Biochemist: The target is the diguanylate cyclase YdeH from Citrobacter, with this sequence: MIKKTIEIDTILLDLNQSIDAHYQWLVKMFRCTVSGDVNQPDIFDINSHCLCQFSQWLNNHPVHEPEEKGFVIKIIIAHEHMHTRGRELLRAIAEKRSEDHHFDSFQEALLAFTSAVMDYKIYLLNIRSNMDILNRITRAQSP

The starting minibinder is: MKKYYLKLLKVMISSYLKLNPEKFKTPEDLKRAFKEVIKEAREDFGLEVDDDEKEEIEEVFKDFLQ

Predicted structure:
């Protein structure tokens, strides 16, 4: 069932705020790779994927439709994987081991996470666009 | 900067652009974002970006708009 326009806009707003939080996490992750800082729990801790602000969205986001659930499950899997590869990269840097493989692995995980979130956002935007089209048709038929 | 940092920075930029298509619709949007990235690299990460590296980063933005 397509949700009401207001509900879709609220979901998109929350998702966009969560995407911004994820970007702040990426900036912090990048800063840690440059500095060698291993003291940030939302990056280095084994449970870091539960500690970042993006995880707050995942934990509190209601999923009403089976197709929507499929998108969110892919995000959950890719999100934890991205944190795992980020932790491995930072550990390798801190231990002064070869970095090449770990940079590549993190980049692949980041791209997979990006794709999962992008797919879900496109799904939501398509619902929103279809609602706009239906509203325009309804108004044109009721002059 | 180190080759790995440039590569990671480019992937981070590409990710952010792909997740925010509504924010980056015009060449002017991308020109502004490019300047902010160069500023952030210097100020937040302590990474000076040379002209060749700037060109590589700018290409990420150009590729996004088509």

Structural biologist: All the structures and binding effects we discuss are computed predictions, not measurements.

Biochemist: Describe the change in predicted affinity from Y4L/K7I/S15G/E22D.

Structural biologist: Predicted affinity falls, so the starting sequence remains the working design. Binder Leu4 still rests on target Phe103, but Ile7 and Asp22 lose the salt bridges to target Asp104 and Lys121, and Gly15 loses the hydrogen bond to target Thr114. These polar losses may share the blame.

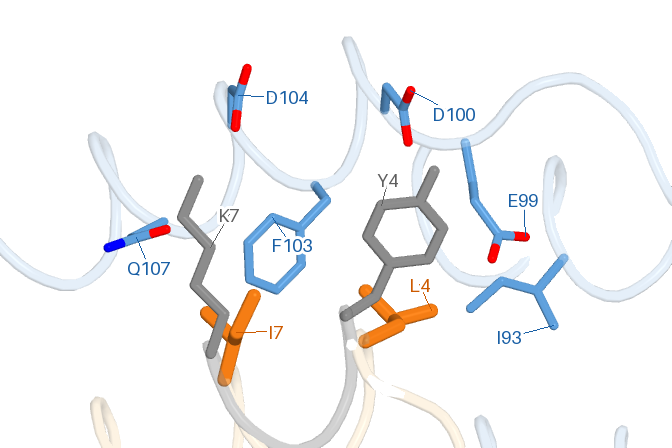
Y4L/K7I near target Phe103, Asp104 and Gln107, with old side chains gray, new ones orange and target residues blue. Only one of the repeated predictions is pictured each time, with dashes for its possible hydrogen bonds; the text follows the consensus of the predictions, so the two can differ.

Biochemist: Is L9I/K23V likely to hurt the interaction?

Structural biologist: No, the predicted interaction stays about the same, and the working design stands. Binder Ile9 makes firmer contact with target Phe30, while Val23 gives up the salt bridge to target Asp20. The effects may be small or may cancel.

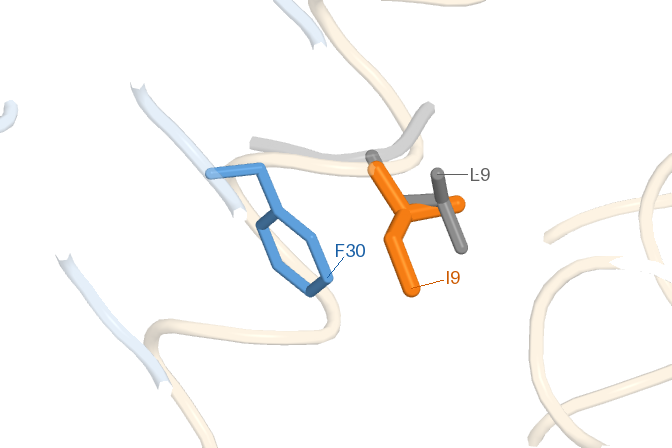
L9I beside target Phe30.

Biochemist: Tell me if L9R/L19V compromises binding.

Structural biologist: Yes, predicted binding is severely compromised, so neither is kept. The shorter binder Val19 no longer reaches target Met118. Binder Arg9 hydrogen-bonds to target Tyr23, but Tyr5 and Leu47 lose contact with target Val34 and Phe30, respectively. Poorer hydrophobic coverage is a plausible cause.

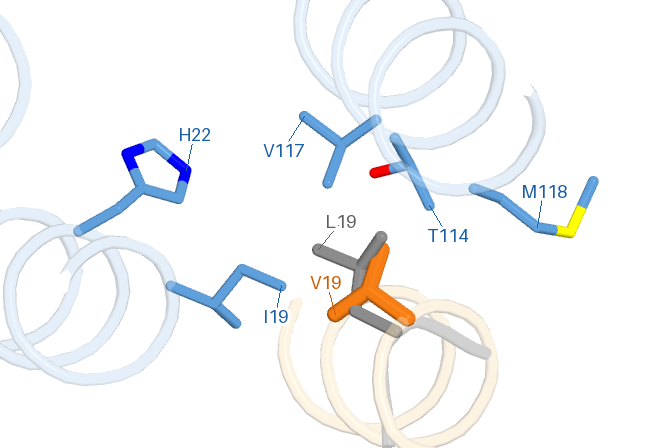
L19V among target Ile19, Val117 and Met118.

Biochemist: Is Y5K/L9F/Y16F/E22Q predicted to strengthen or weaken binding?

Structural biologist: Neither; predicted binding is similar, and the working design stays. Binder Lys5 and Phe9 both lie against target Phe30, and Phe16 still meets target Tyr23. Binder Gln22 holds target Lys121 through a hydrogen bond, suggesting that this contact can do without a negative charge.

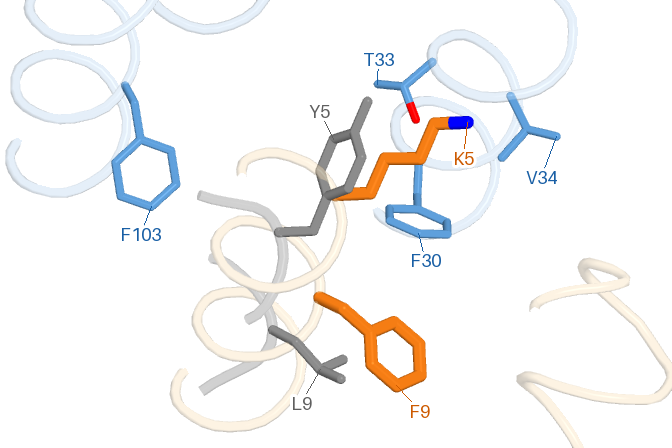
Y5K/L9F near target Phe30, Thr33 and Val34.

Biochemist: Verdict on K7H/F45L?

Structural biologist: Neutral in the prediction, and not carried forward. Binder His7 trades the salt bridge with target Asp104 for a hydrogen bond to Gln107. Binder Leu45 loses target Val27 but keeps Phe30 and Arg31, so a smaller hydrophobic side chain seems adequate.

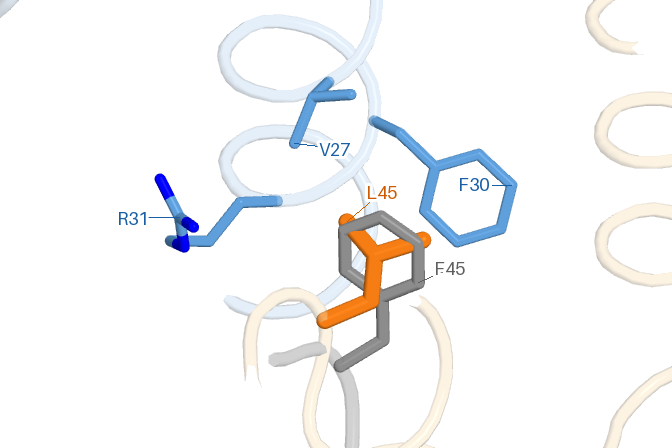
F45L near target Val27, Phe30 and Arg31.

Biochemist: How does predicted affinity change with L9K/E22R?

Structural biologist: Predicted affinity falls sharply, and the design is dropped. Binder Arg22 loses the salt bridge to target Lys121, whose charge it now shares. Binder Lys9 only grazes target Tyr23, and Leu47 leaves target Phe30, as it does with Arg9. Positive charge at binder position 9 may disturb that hydrophobic patch, though neither design isolates it.

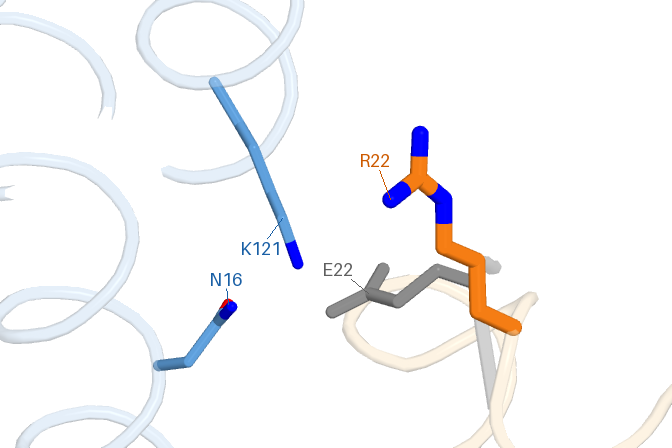
E22R near target Asn16 and Lys121.

Biochemist: Could you tell me whether D44Q/L47V is likely to hurt the interaction?

Structural biologist: No, it is expected to stay much the same, so the working design is unchanged. Binder Gln44 gains a hydrogen bond to target Arg31, perhaps offsetting the shorter Val47, which loses target Phe30 and only brushes Val34.

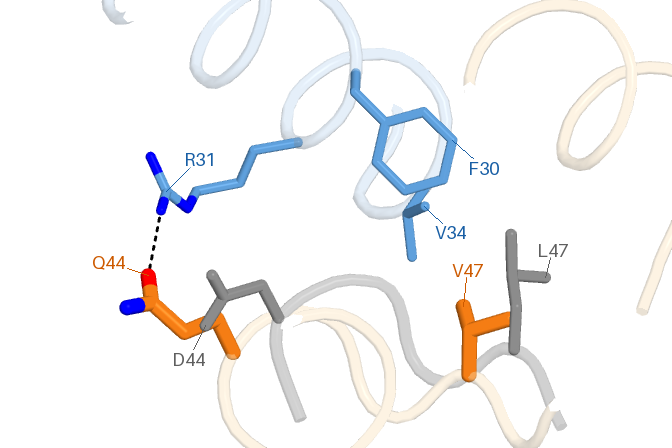
D44Q/L47V near target Phe30, Arg31 and Val34.

Biochemist: Tell me if V11L/S15D compromises binding.

Structural biologist: It doesn't; it strengthens predicted binding, and this becomes the working design. Binder Asp15 keeps the hydrogen bond to target Thr114, adds one to His22, and lies against Leu26 and Leu110. Binder Leu11 exchanges target Leu110 and Leu111 for Phe106. A carboxylate linking two polar partners is an appealing explanation, but either replacement could contribute.

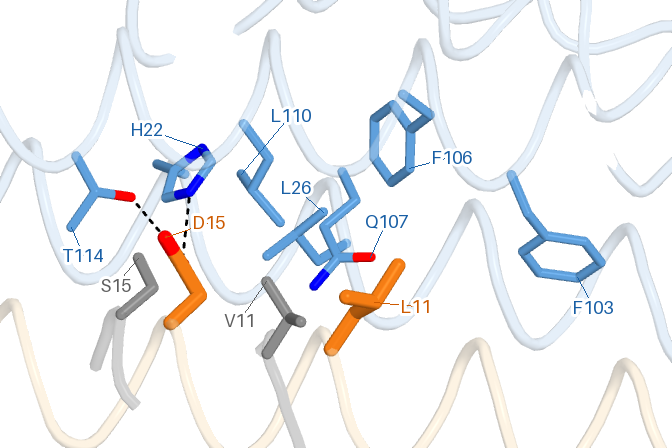
V11L/S15D near target His22, Phe106, Leu110 and Thr114.

Biochemist: Is Y4F/L8Y/L9S/E40D predicted to strengthen or weaken binding?

Structural biologist: Neither; predicted binding roughly matches the new working design, which stays. Binder Tyr8 hydrogen-bonds to the backbone of target Leu26, and Phe4 adds target Leu89. Against that, binder Ser9 and Met12 lose packing with target Phe30. Binder Asp40 makes no lasting contact.

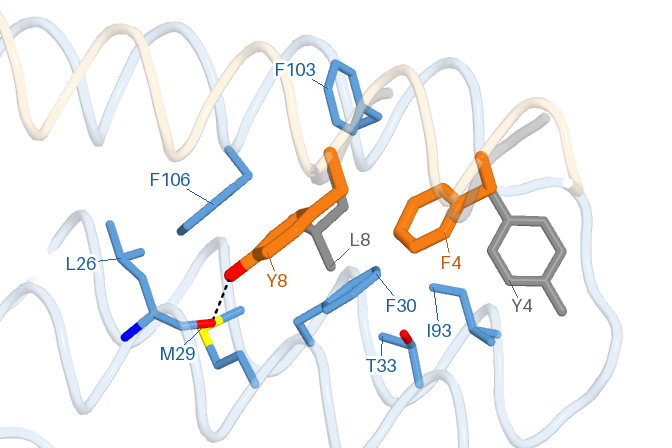
Y4F/L8Y near target Leu26, Phe30, Ile93 and Phe103.

Biochemist: Verdict on D15L/K18I?

Structural biologist: Strongly detrimental in the prediction, so both are discarded. Binder Leu15 touches the same neighbors as aspartate but cannot hydrogen-bond to target His22 or Thr114, and Ile18 has only a glancing contact with the latter. Covering polar groups without offering them partners is probably costly.

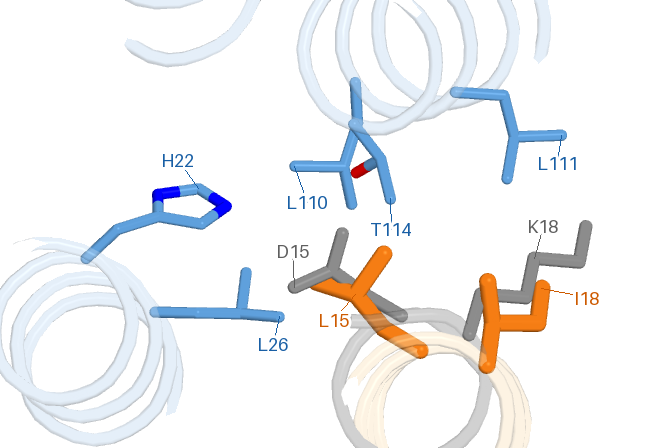
D15L/K18I near target His22, Leu26 and Thr114.

Biochemist: Describe the change in predicted affinity from Y5D/L8F/Y16F/L47M.

Structural biologist: Predicted affinity falls, and the working design stands. Binder Phe8 gains target Met29 and Thr33 but loses Phe106, while Phe16 and Met47 preserve their predecessors' contacts. The short binder Asp5 loses target Thr33 and Val34, and neighboring Tyr4 slips off target Thr33 and Ile93. Looser packing at this end of the helix may be responsible.

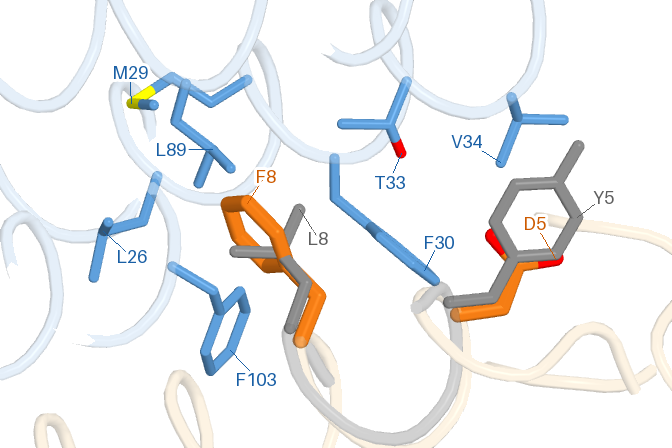
Y5D/L8F near target Met29, Phe30, Thr33 and Val34.

Biochemist: Is Y4N/Y5E/K7R/K39R likely to hurt the interaction?

Structural biologist: No, it is predicted to help, and all four enter the working design. Binder Arg7 forms salt bridges with target Asp100 and Asp104, where lysine in the preceding working design reaches only Asp100. Binder Asn4 hydrogen-bonds to target Glu99, Glu5 retains target Phe30 and Val34, and binder Arg39 stays off the interface. A better match to the acidic patch may explain the gain.

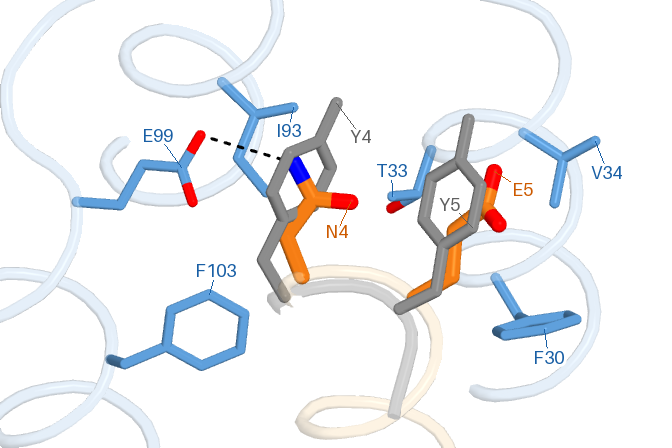
Y4N/Y5E near target Phe30, Val34, Ile93 and Glu99.

Biochemist: Tell me if Y16F/E40K compromises binding.

Structural biologist: No, predicted binding is intact, though neither is adopted. Binder Phe16 rests on target Tyr23 as tyrosine does, so the hydroxyl appears dispensable. Binder Lys40 finds no stable partner on the target.

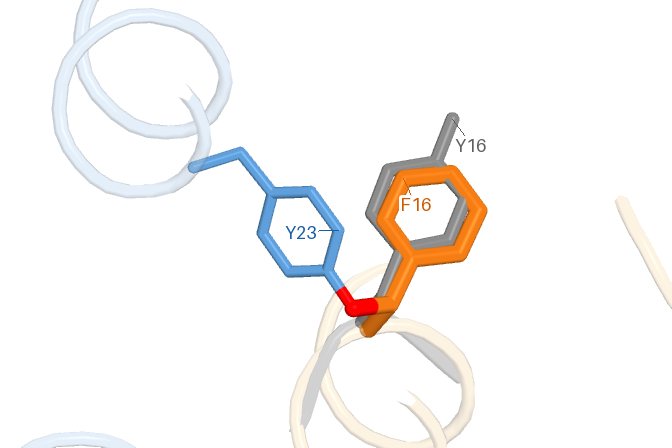
Y16F beside target Tyr23.

Biochemist: Is M12I/K18Q/D44E/E55A predicted to strengthen or weaken binding?

Structural biologist: Predicted to strengthen it, making this the working design. The branched binder Ile12 keeps target Leu26 and Phe30 and exchanges Val27 for Tyr23, while binder Leu47 gains target Val34. Binder Gln18 only skims the target, and Glu44 and Ala55 make no lasting contact. Hydrophobic fit may improve, but the contacts don't single out a cause.

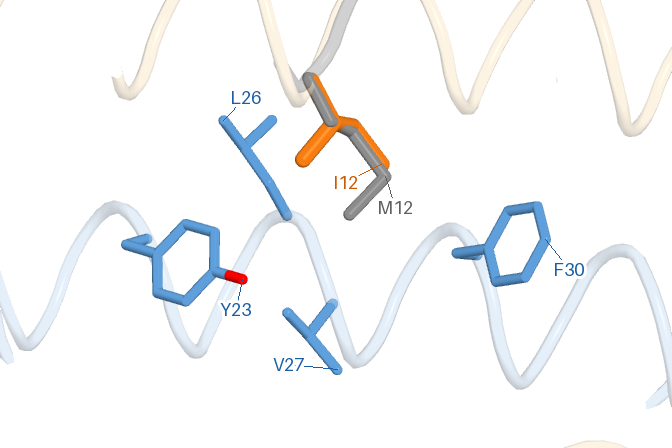
M12I among target Tyr23, Leu26, Val27 and Phe30.

Biochemist: Verdict on N4W/L19F/E22Y/F45Y?

Structural biologist: Predicted to be detrimental, so none is kept. Target Lys121 loses both its backbone hydrogen bond with binder residue 19 and its salt bridge with residue 22. Binder Trp4 also forfeits the hydrogen bond to target Glu99, while Tyr45 keeps the same partners. The added aromatic surface apparently fails to compensate.

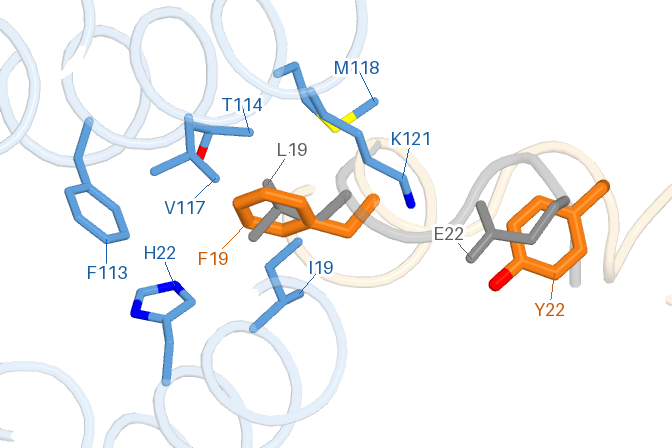
L19F/E22Y near target Ile19, His22, Met118 and Lys121.

Biochemist: What happens to predicted affinity with L8W/L9P/L19N/L47I?

Structural biologist: Predicted affinity falls steeply, and the working design stays. Binder Trp8 reaches further, to target Leu89 and Leu90, but polar Asn19 loses target Thr114, Val117 and Met118, and binder Ile47 disengages. Proline at position 9 probably also strains the binder's first helix, since it cannot donate a backbone hydrogen bond.

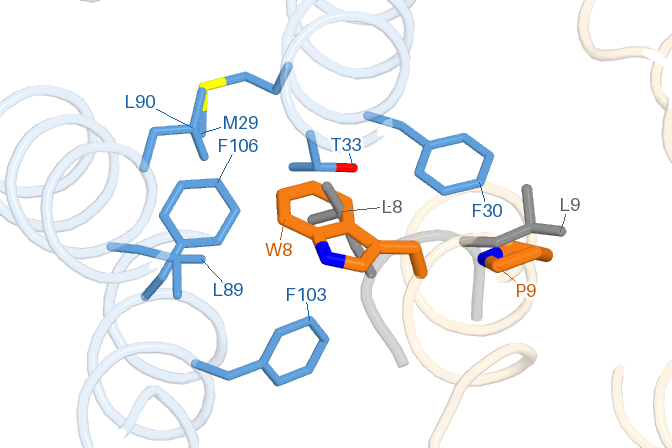
L8W/L9P near target Phe30, Leu89, Leu90 and Phe103.

Biochemist: Could you tell me whether N4I/R7K/E40D/D50T is likely to hurt the interaction?

Structural biologist: No, the predicted interaction is about the same, and none is carried forward. Binder Ile4 loses the hydrogen bond to target Glu99, and Lys7 bridges only to target Asp100. Binder Asp40 and Thr50 sit clear of the target. A new salt bridge from binder Glu44 to target Arg31 may compensate, or the lost bonds may matter little.

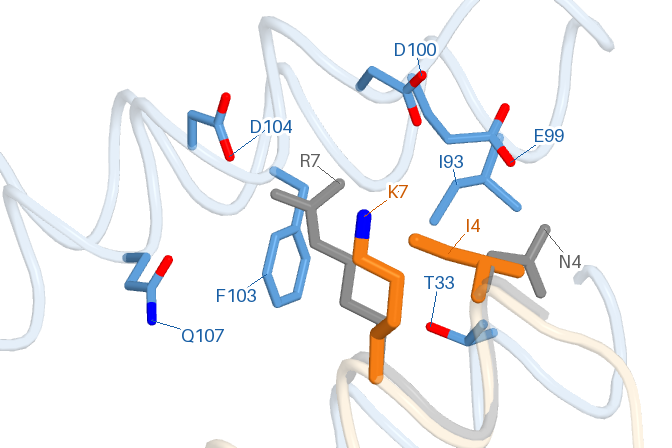
N4I/R7K near target Glu99, Asp100, Phe103 and Asp104.

Biochemist: Tell me if N4I/Y16F/K23L/P27A compromises binding.

Structural biologist: No, predicted binding holds, and the working design remains. Binder Ile4 still covers target Ile93, Glu99 and Phe103, binder Phe16 keeps target Tyr23, and binder Ala27 is off the interface. The hydrogen bond to target Glu99 and salt bridge to target Asp20 disappear, again suggesting that neither is essential.

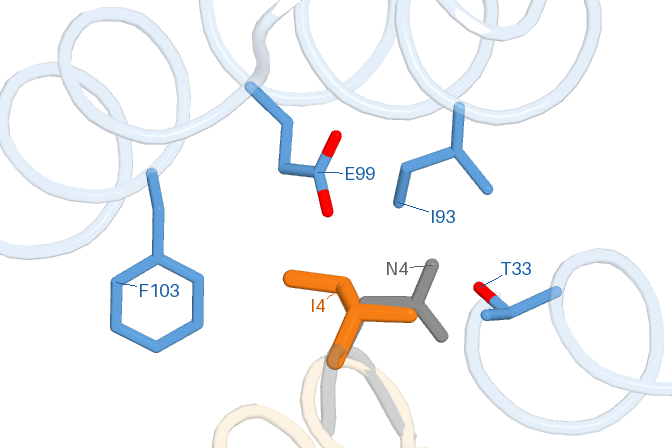
N4I near target Ile93, Glu99 and Phe103.

Biochemist: Which design is best overall?

Structural biologist: The one combining V11L/S15D, Y4N/Y5E/K7R/K39R and M12I/K18Q/D44E/E55A. It is predicted to bind far better than the start, with a confidently modeled interface: MKKNELRLLKLIISDYLQLNPEKFKTPEDLKRAFKEVIREAREEFGLEVDDDEKAEIEEVFKDFLQ

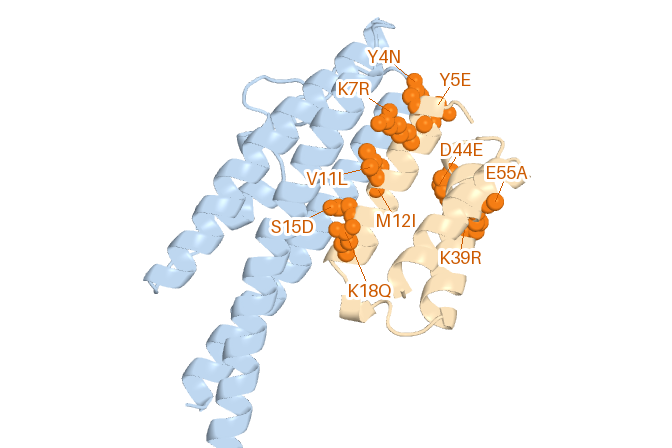
The final complex, with the target pale blue, the binder pale orange and side chains that differ from the start as orange spheres.

Biochemist: What does this target want from a binder?

Structural biologist: The replacements come in groups, so individual preferences are inferences. The predictions favor an interface carried by the binder's first helix, with Leu8, Leu11 and Ile12 covering the hydrophobic surface formed by target Tyr23, Leu26, Phe30, Phe103 and Phe106. They favor leucine at binder position 19, against target Ile19, Val117 and Met118, and accept tyrosine or phenylalanine at 16. Binder Phe45 and Leu47 add cover around target Phe30 and tolerate some trimming.

Among polar contacts, they favor binder Asp15 between target His22 and Thr114, and glutamate or glutamine at binder position 22 to reach target Lys121. Binder Arg7 suits target Asp100 and Asp104, though lysine also serves, and position 4 accepts polar or hydrophobic side chains.

The designs predicted to fare worse suggest what to avoid in the binder: positive charge or proline at 9, glycine or leucine at 15, valine, asparagine or phenylalanine at 19, and anything at 22 that lets go of target Lys121.